A nanobody against Clostridium thioredoxin

How does a protein grip a surface where oily side chains lie among charges and exposed backbone? That was the problem at this site on Clostridium thioredoxin, where a strand carrying both acidic and hydrophobic residues ran between helices. A nanobody had to cover the nonpolar parts while finding partners for the polar groups it buried.

The target sequence: MVKDIFDSNFKEEVLECDKPVVVEFFATWCPHCKALAPVLEKVSEETEGVKFVRMDIDQNLESVRRFNIESTPTLIIFENGEIVDANIGFLPRRQLVDFIQANI

The starting nanobody: QVQLVESGGGLVQAGGSLRLSCAASGFTFTIIQMYWYRQAPGKEREWVAAISVRRGKPRYADSVKGRFTISRDNAKNTVYLQMNSLKPEDTAVYYCNVNAIDSGGRLYEYWGQGTQVTVSA

Predicted starting complex, target first:
């Protein structure tokens, strides 16, 4: 499951989480984000011990500014409150799975 | 100034080997991921290999798996691509790509100039 989160709960949902967290920055109007959504959902169901969340860039301007999000989709992986990896732009399913698995 | 400098390209016969290097310099930001991409004339740029700086785990496109090896020199912010059993379809400009973060967690992407690899039949 990929949970929608917001600036108001980012600290609790991501920085204070005791599991690795995959954060997708997306936009509802972004064609690549629409294509990625079902892939990310399926990966989230197949990956144990990892939390998956997403943030709409139009609703979360503080995080967009904080992380310098300039394109969508952008994936950031957090562990113990720190960024451990990121991918800017679209990844096909296999590359998405490999990116996540390299960082958990 | 941030610089990514690729080297090691050239002309090689099919079945041969080349070793590409990408030296990253001038970074005040933390490099987190290093990639190799390639682009053949008239084709879209494609991902070839990646290595996570923190985890050191390599990843490869299916078309090169078992033939190419990505590695990193931890001391020099240099990434390598050892290319073995080269095929004419590996002919392309190979690009180094780096994702980095600053102290505030802001993301940055950098590209090298590219190095030509030509594999003759």
């Amino acid at each position: 499951m990929v949970k929608d989160i917001f600036d108001s709960n980012f600290k609790e949902e991501v920085l204070e989480c005791d599991k690795p967290v995959v954060v997708e920055f997306f936009a509802t109007w972004c064609p690549h984000c629409k294509a990625l959504a079902p892939v990310l959902e399926k990966v989230s169901e197949e990956t144990e011990g990892v939390k998956f969340v997403r943030m709409d860039i139009d609703q979360n301007l503080e995080s967009v500014r904080r992380f310098n999000i300039e394109s969508t989709p952008t994936l950031i992986i957090f562990e113990n409150g720190e960024i451990v990896d990121a991918n800017i732009g679209f990844l096909p399913r296999r590359q998405l799975v490999d990116f996540i698995q390299a960082n958990i | 100034q941030v610089q990514l400098v690729e080297s090691g390209g050239g002309l090689v016969q099919a079945g041969g080997s080349l070793r590409l290097s990408c030296a990253a310099s001038g970074f005040t930001f933390t490099i987190i991921q290093m990639y190799w991409y390639r682009q053949a004339p008239g084709k879209e740029r494609e991902w070839v290999a990646a290595i996570s700086v923190r985890r050191g785990k390599p990843r490869y496109a299916d078309s090169v798996k078992g033939r190419f090896t990505i590695s990193r020199d931890n001391a020099k912010n240099t990434v390598y691509l050892q290319m073995n059993s080269l095929k004419p379809e590996d002919t392309a400009v190979y690009y180094c790509n780096v994702n980095a973060i600053d102290s505030g967690g802001r993301l940055y992407e950098y590209w090298g100039q590219g190095t030509q690899v030509t594999v003759s039949a």

All structures and changes in binding were computed, and none was measured. Residues are numbered sequentially along each chain, without an antibody numbering scheme. Every mutation was made in the nanobody, and each variant was compared with its parent, the best design up to that point.

Variant 1. With N99W in place, the target was predicted to be engaged less well than by the parent. In CDR3, N99 had hydrogen-bonded to the backbone of target A86. Tryptophan gave no reliable pose, so we can only suspect that its double ring was too bulky. It was dropped.

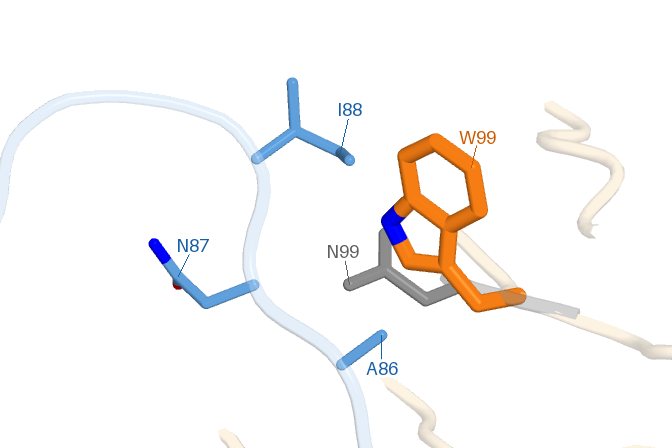
N99W beside target A86, N87 and I88, with the old side chain gray, the new one orange and target residues blue. Throughout, dashed lines are the polar contacts of just the one model drawn; the text goes by what most predictions agree on, which may be fewer bonds.

Variant 2. Taken together, L107F and Y108S in CDR3 appeared in the model to disfavor binding strongly. L107 had packed against target I76 and A86 while its backbone bonded to F67 and N68; Y108 had only grazed the target. The variant could not be placed with confidence, and neither mutation could be singled out. The parent stayed.

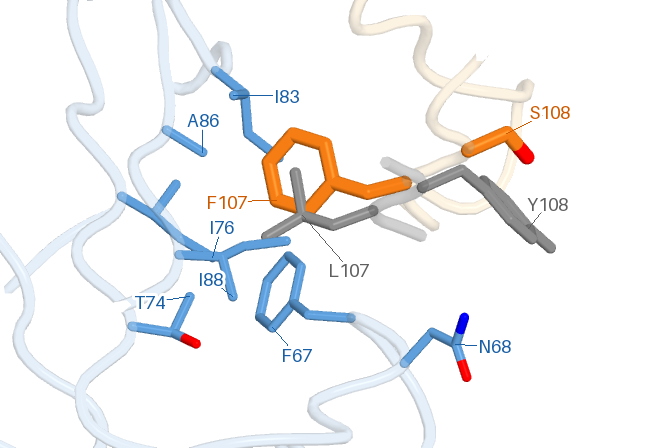
L107F and Y108S, with target F67, N68, I76, A86 and I88.

Variant 3. Next came R55Y in CDR2 with G105F in CDR3, and predicted binding worsened. R55 had formed a salt bridge with target E79, while G105 had just brushed target R66, F67 and I83. Without a trustworthy pose, the effect of each new ring remained unclear. Neither was kept.

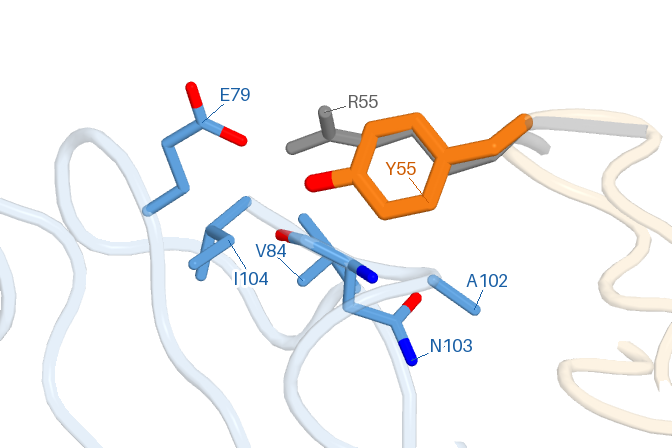
R55Y laid onto the parent's pose, near target E79, V84 and N103.

Variant 4. With N99F, affinity was expected to stay about where it was. Phenylalanine gave up the hydrogen bond to target A86 and packed against A86 and I88 instead, while binder R54 gained a salt bridge to target E79. The gains apparently just offset the lost bond, and the parent remained.

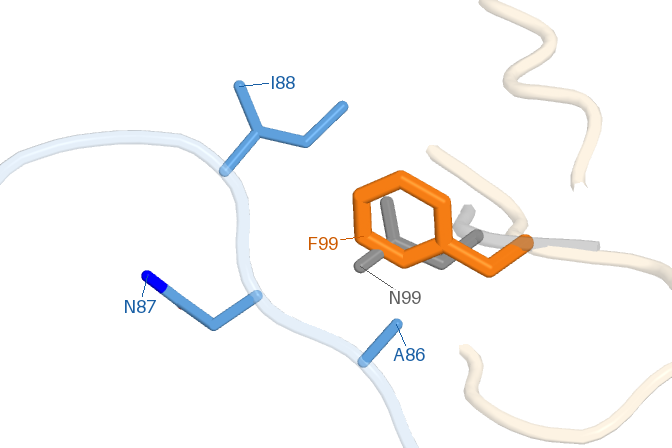
N99F beside target A86, N87 and I88.

Variant 5. Per the model, R106G in CDR3 boosted affinity. The arginine had hydrogen-bonded to target N68 and the backbone of R65 and packed against F67 and N68, whereas glycine hardly touched them. However, binder Y108 now rested on target N68, and binder E109 on target I88. Perhaps glycine let the loop settle, or removed a positive charge too near the target's arginines. This became the parent.

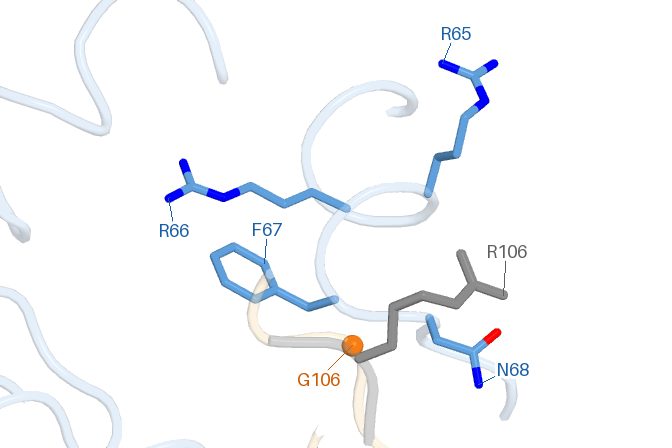
R106G with target R65, R66, F67 and N68.

Variant 6. The variant carrying R55Y and L107V was expected to bind less tightly than the parent. Tyrosine replaced the salt bridge to target E79 with a hydrogen bond and packed on V84. Valine kept the backbone bonds but lay against target I76 and A86, where leucine had now been reaching A86 and I88. New hydrogen bonds elsewhere evidently did not compensate, and the pair was dropped.

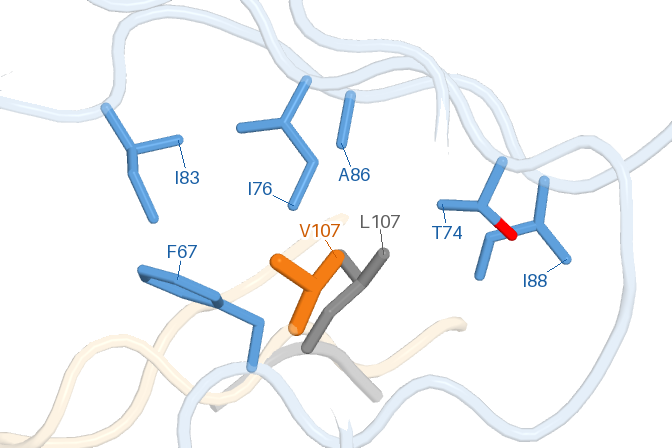
L107V among target F67, I76, A86 and I88.

Variant 7. With N99Y in place, the target was engaged better in the model. Asparagine's bond to target A86 gave way to a ring lying across A86, N87 and I88 and a hydrogen bond to the I88 backbone. Tyrosine plausibly offered phenylalanine's packing plus a polar anchor, without tryptophan's bulk, although those two had been tried in an earlier parent. It was carried forward.

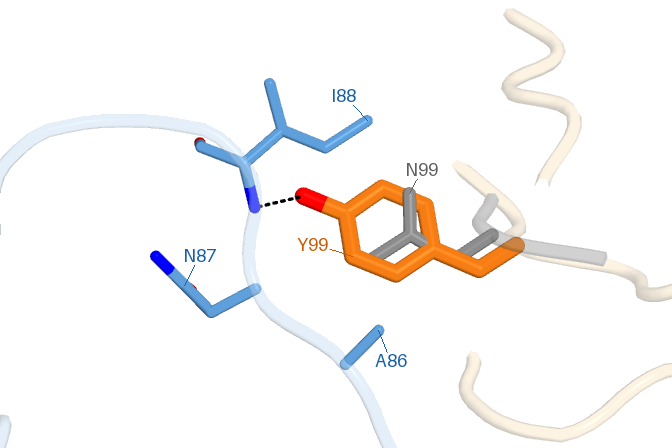
N99Y beside target A86, N87 and I88.

Variant 8. As a pair, Q33S in CDR1 and S52A in CDR2 appeared to favor predicted binding by a large margin. Serine kept glutamine's hydrogen bond to target D85 with a shorter side chain. Alanine lost a hydrogen bond to target N103 but packed against D85, and binder R59 gained a salt bridge to that same aspartate. Smaller residues may have made room for the arginine, though the credit could not be divided. Both were kept.

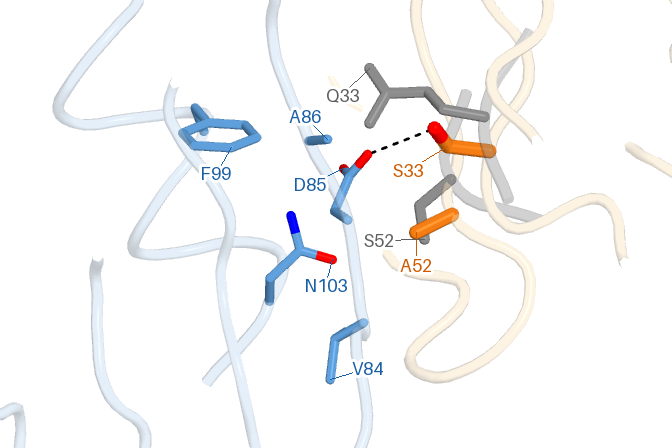
Q33S and S52A around target V84, D85, A86 and N103.

Variant 9. Then came R59L in CDR2, for which computed binding worsened sharply. Arginine had paired with target D85 and lain along the helix at D98, F99 and A102. Leucine retained only D98 and A102, and binder A52 lost its contact with D85. The position seemed to need arginine's combination of reach and charge, so R59 stayed.

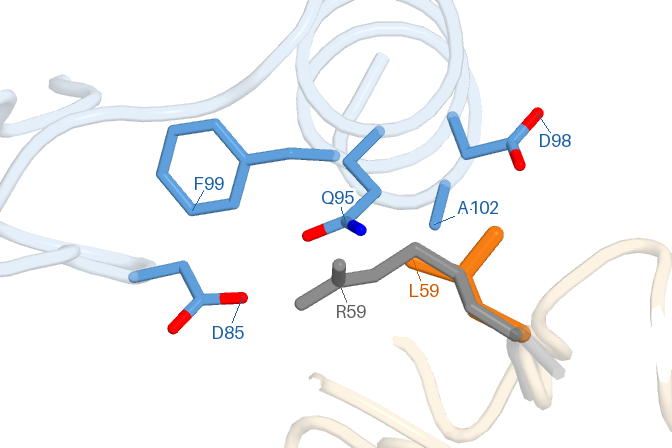
R59L with target D85, D98, F99 and A102.

Variant 10. With I32L in CDR1 and L107I, affinity was expected to decrease. Both new side chains reached target I83, and I107 kept its backbone bonds but exchanged target I88 for I76. Binder Y35 lost its bond to the backbone of target A86, and binder A52 and R59 let go of target D85. Any of these losses might have mattered. The parent stood.

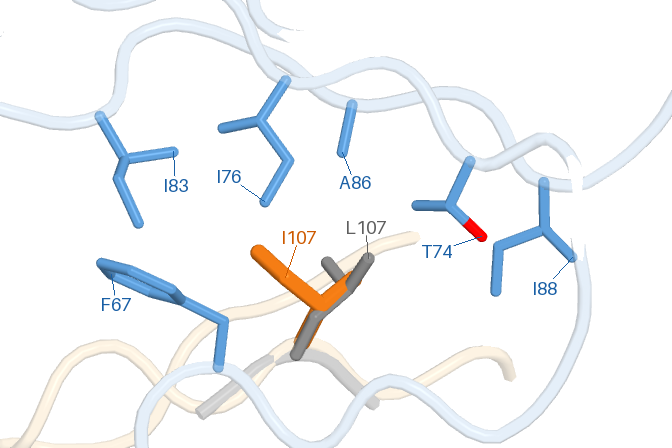
L107I among target F67, I76, I83, A86 and I88.

Variant 11. Per the model, R55Y alone left affinity essentially unaltered. The salt bridge to target E79 became a hydrogen bond, and the ring packed on E79 and V84 as well as N103. Packing apparently made up for charge, which cast suspicion on the partner mutations in variants 3 and 6, though their parents differed. It was not adopted.

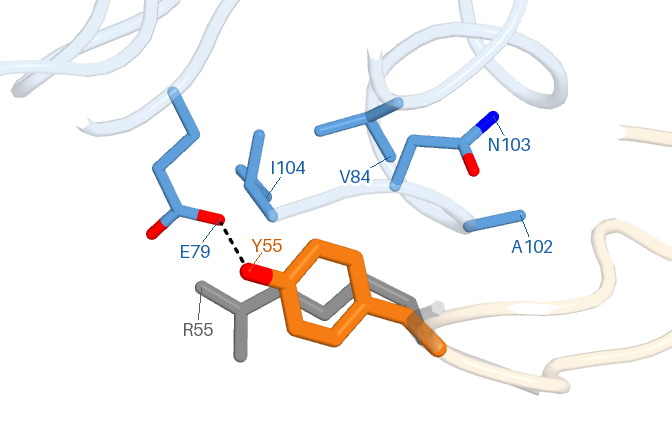
R55Y beside target E79, V84 and N103.

Variant 12. Combining I32L with R55Y gave a variant expected to bind about as well as the parent, which was retained. L32 again reached target I83, Y55 bonded to target E79, and binder K57 gained bonds to the backbone of target Q101 and I104. The Y35, A52 and R59 contacts lost in variant 10 vanished here too. That pointed toward L107I as the earlier liability and suggested that R59's salt bridge was not indispensable in itself.

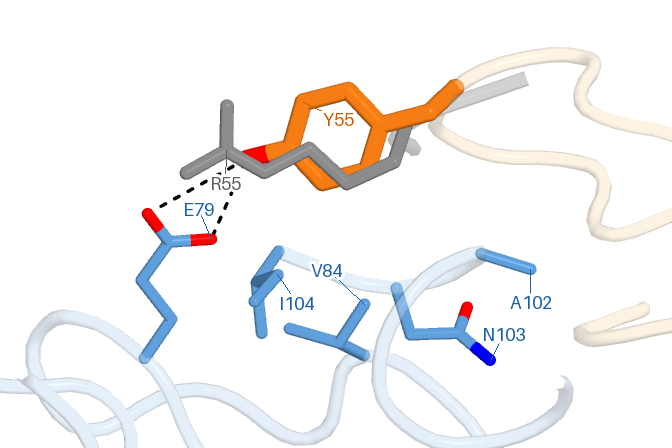
R55Y with target E79, N103 and I104.

Variant 13. With G104D in CDR3, the target was modelled as engaged about as well as before. Glycine had barely met target R66. Aspartate bonded to it through the backbone but formed no salt bridge, so the added charge seemed to buy little. Glycine stayed.

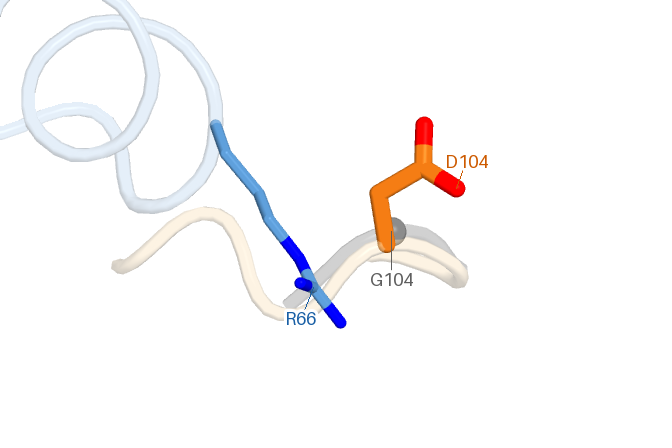
G104D next to target R66.

Variant 14. Taken together, G106D and Y108K appeared to disfavor computed binding heavily. G106 had by now formed a backbone hydrogen bond with target R66, and Y108 had packed on N68; their replacements only skimmed the surface. Binder L107 also lost its backbone bond to target F67 and its contact with I88. The loop had probably slipped, and both mutations were discarded.

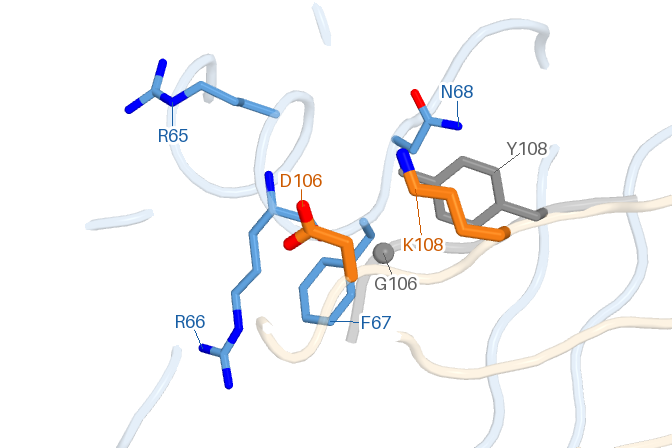
G106D and Y108K with target R65, R66, F67 and N68.

Variant 15. We turn to L107W, for which predicted binding fell steeply. Leucine had combined backbone bonds to target F67 and N68 with packing on A86 and I88, while tryptophan yielded no dependable pose. Together with the earlier substitutions, this suggested a recess suited to leucine's size and branching. L107 stayed.

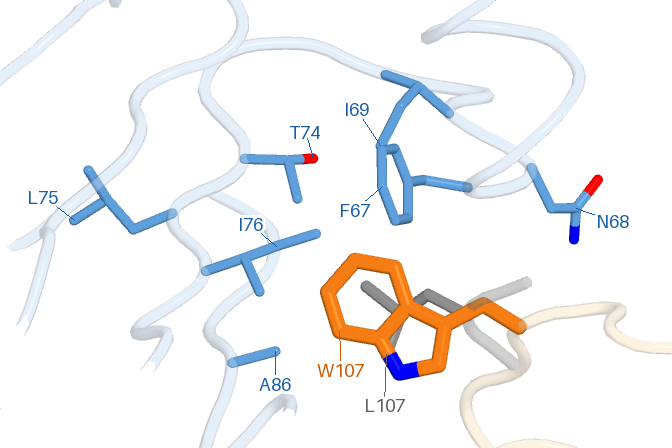
L107W laid onto the parent's pose, among target F67, N68, I76 and A86.

Variant 16. With R59L and G105N, affinity was expected to drop greatly. Leucine again lost target D85 and F99. Asparagine packed on target F67 and I83, but binder G106 lost its backbone bond to target R66. R59L alone had been similarly costly, so little could be concluded about G105N. Neither was kept.

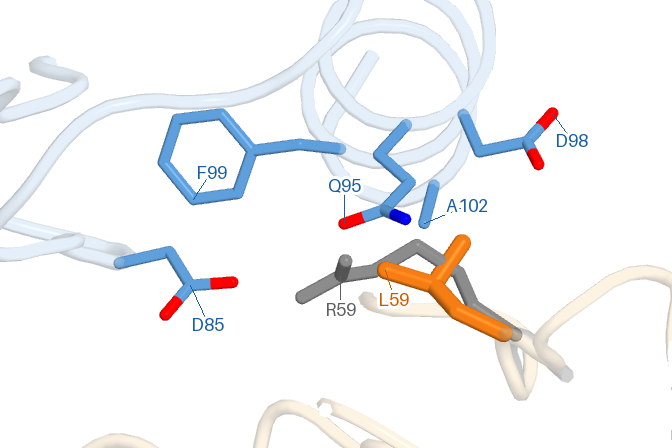
R59L near target D85, D98, F99 and A102.

Variant 17. Per the model, R54K and R55K in CDR2 raised affinity. The lysines preserved the arginines' salt bridges, K54 to target E82 and K55 to target E79. K55 added packing on target I104, while K54 stopped packing on E82. Such modest shifts did not clearly explain the gain. Both were carried forward.

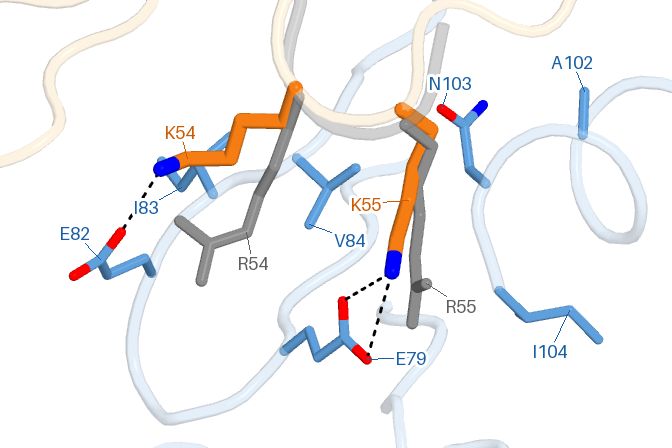
R54K and R55K with target E79, E82, V84, N103 and I104.

Variant 18. The G105E and Y108A variant was expected to bind far less tightly than the parent. Glutamate formed a salt bridge with target R66, but alanine lost tyrosine's packing on N68 and made no lasting contact. Either the missing ring or the loss of a flexible glycine could have outweighed the new ion pair. The parent stayed.

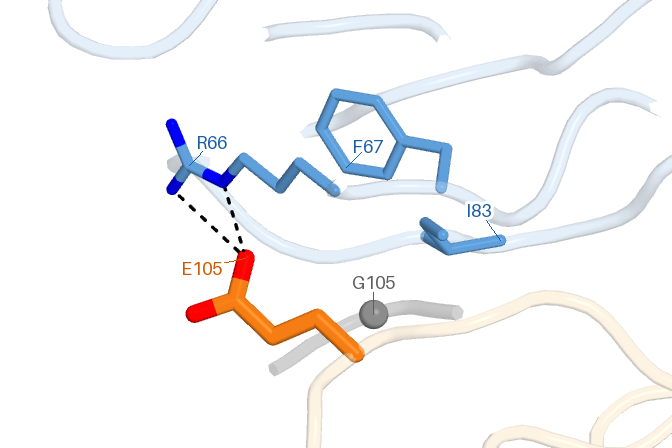
G105E beside target R66, F67 and I83.

The best design was therefore variant 17, carrying Q33S, S52A, R54K, R55K, N99Y and R106G. It had a confidently modelled interface and was predicted to bind far better than the starting nanobody.

Its sequence: QVQLVESGGGLVQAGGSLRLSCAASGFTFTIISMYWYRQAPGKEREWVAAIAVKKGKPRYADSVKGRFTISRDNAKNTVYLQMNSLKPEDTAVYYCNVYAIDSGGGLYEYWGQGTQVTVSA

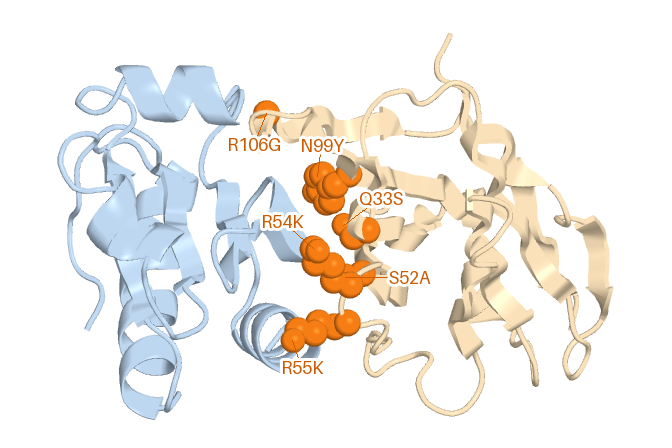
The whole final complex, with the target pale blue, the nanobody pale orange and side chains that differ from the start as orange spheres.

So what did this target want? The predictions favored surrounding target D85 with a small serine and alanine at binder positions 33 and 52, a hydrogen bond from Y35, and an arginine at 59 that also lay along the neighboring helix. Lysines at binder 54 and 55 suited target E82 and E79, though tyrosine was tolerated at 55. Over target A86 to I88, they favored tyrosine at binder 99 and leucine at 107, with glycine at 106 helping CDR3 pair with the target backbone at R66 and F67.

They argued against tryptophan at binder 99 or 107 and leucine at 59. Other replacements of L107, and any of Y108, also fared poorly, though always alongside a second mutation. Acidic residues placed near target R66 brought no predicted gain.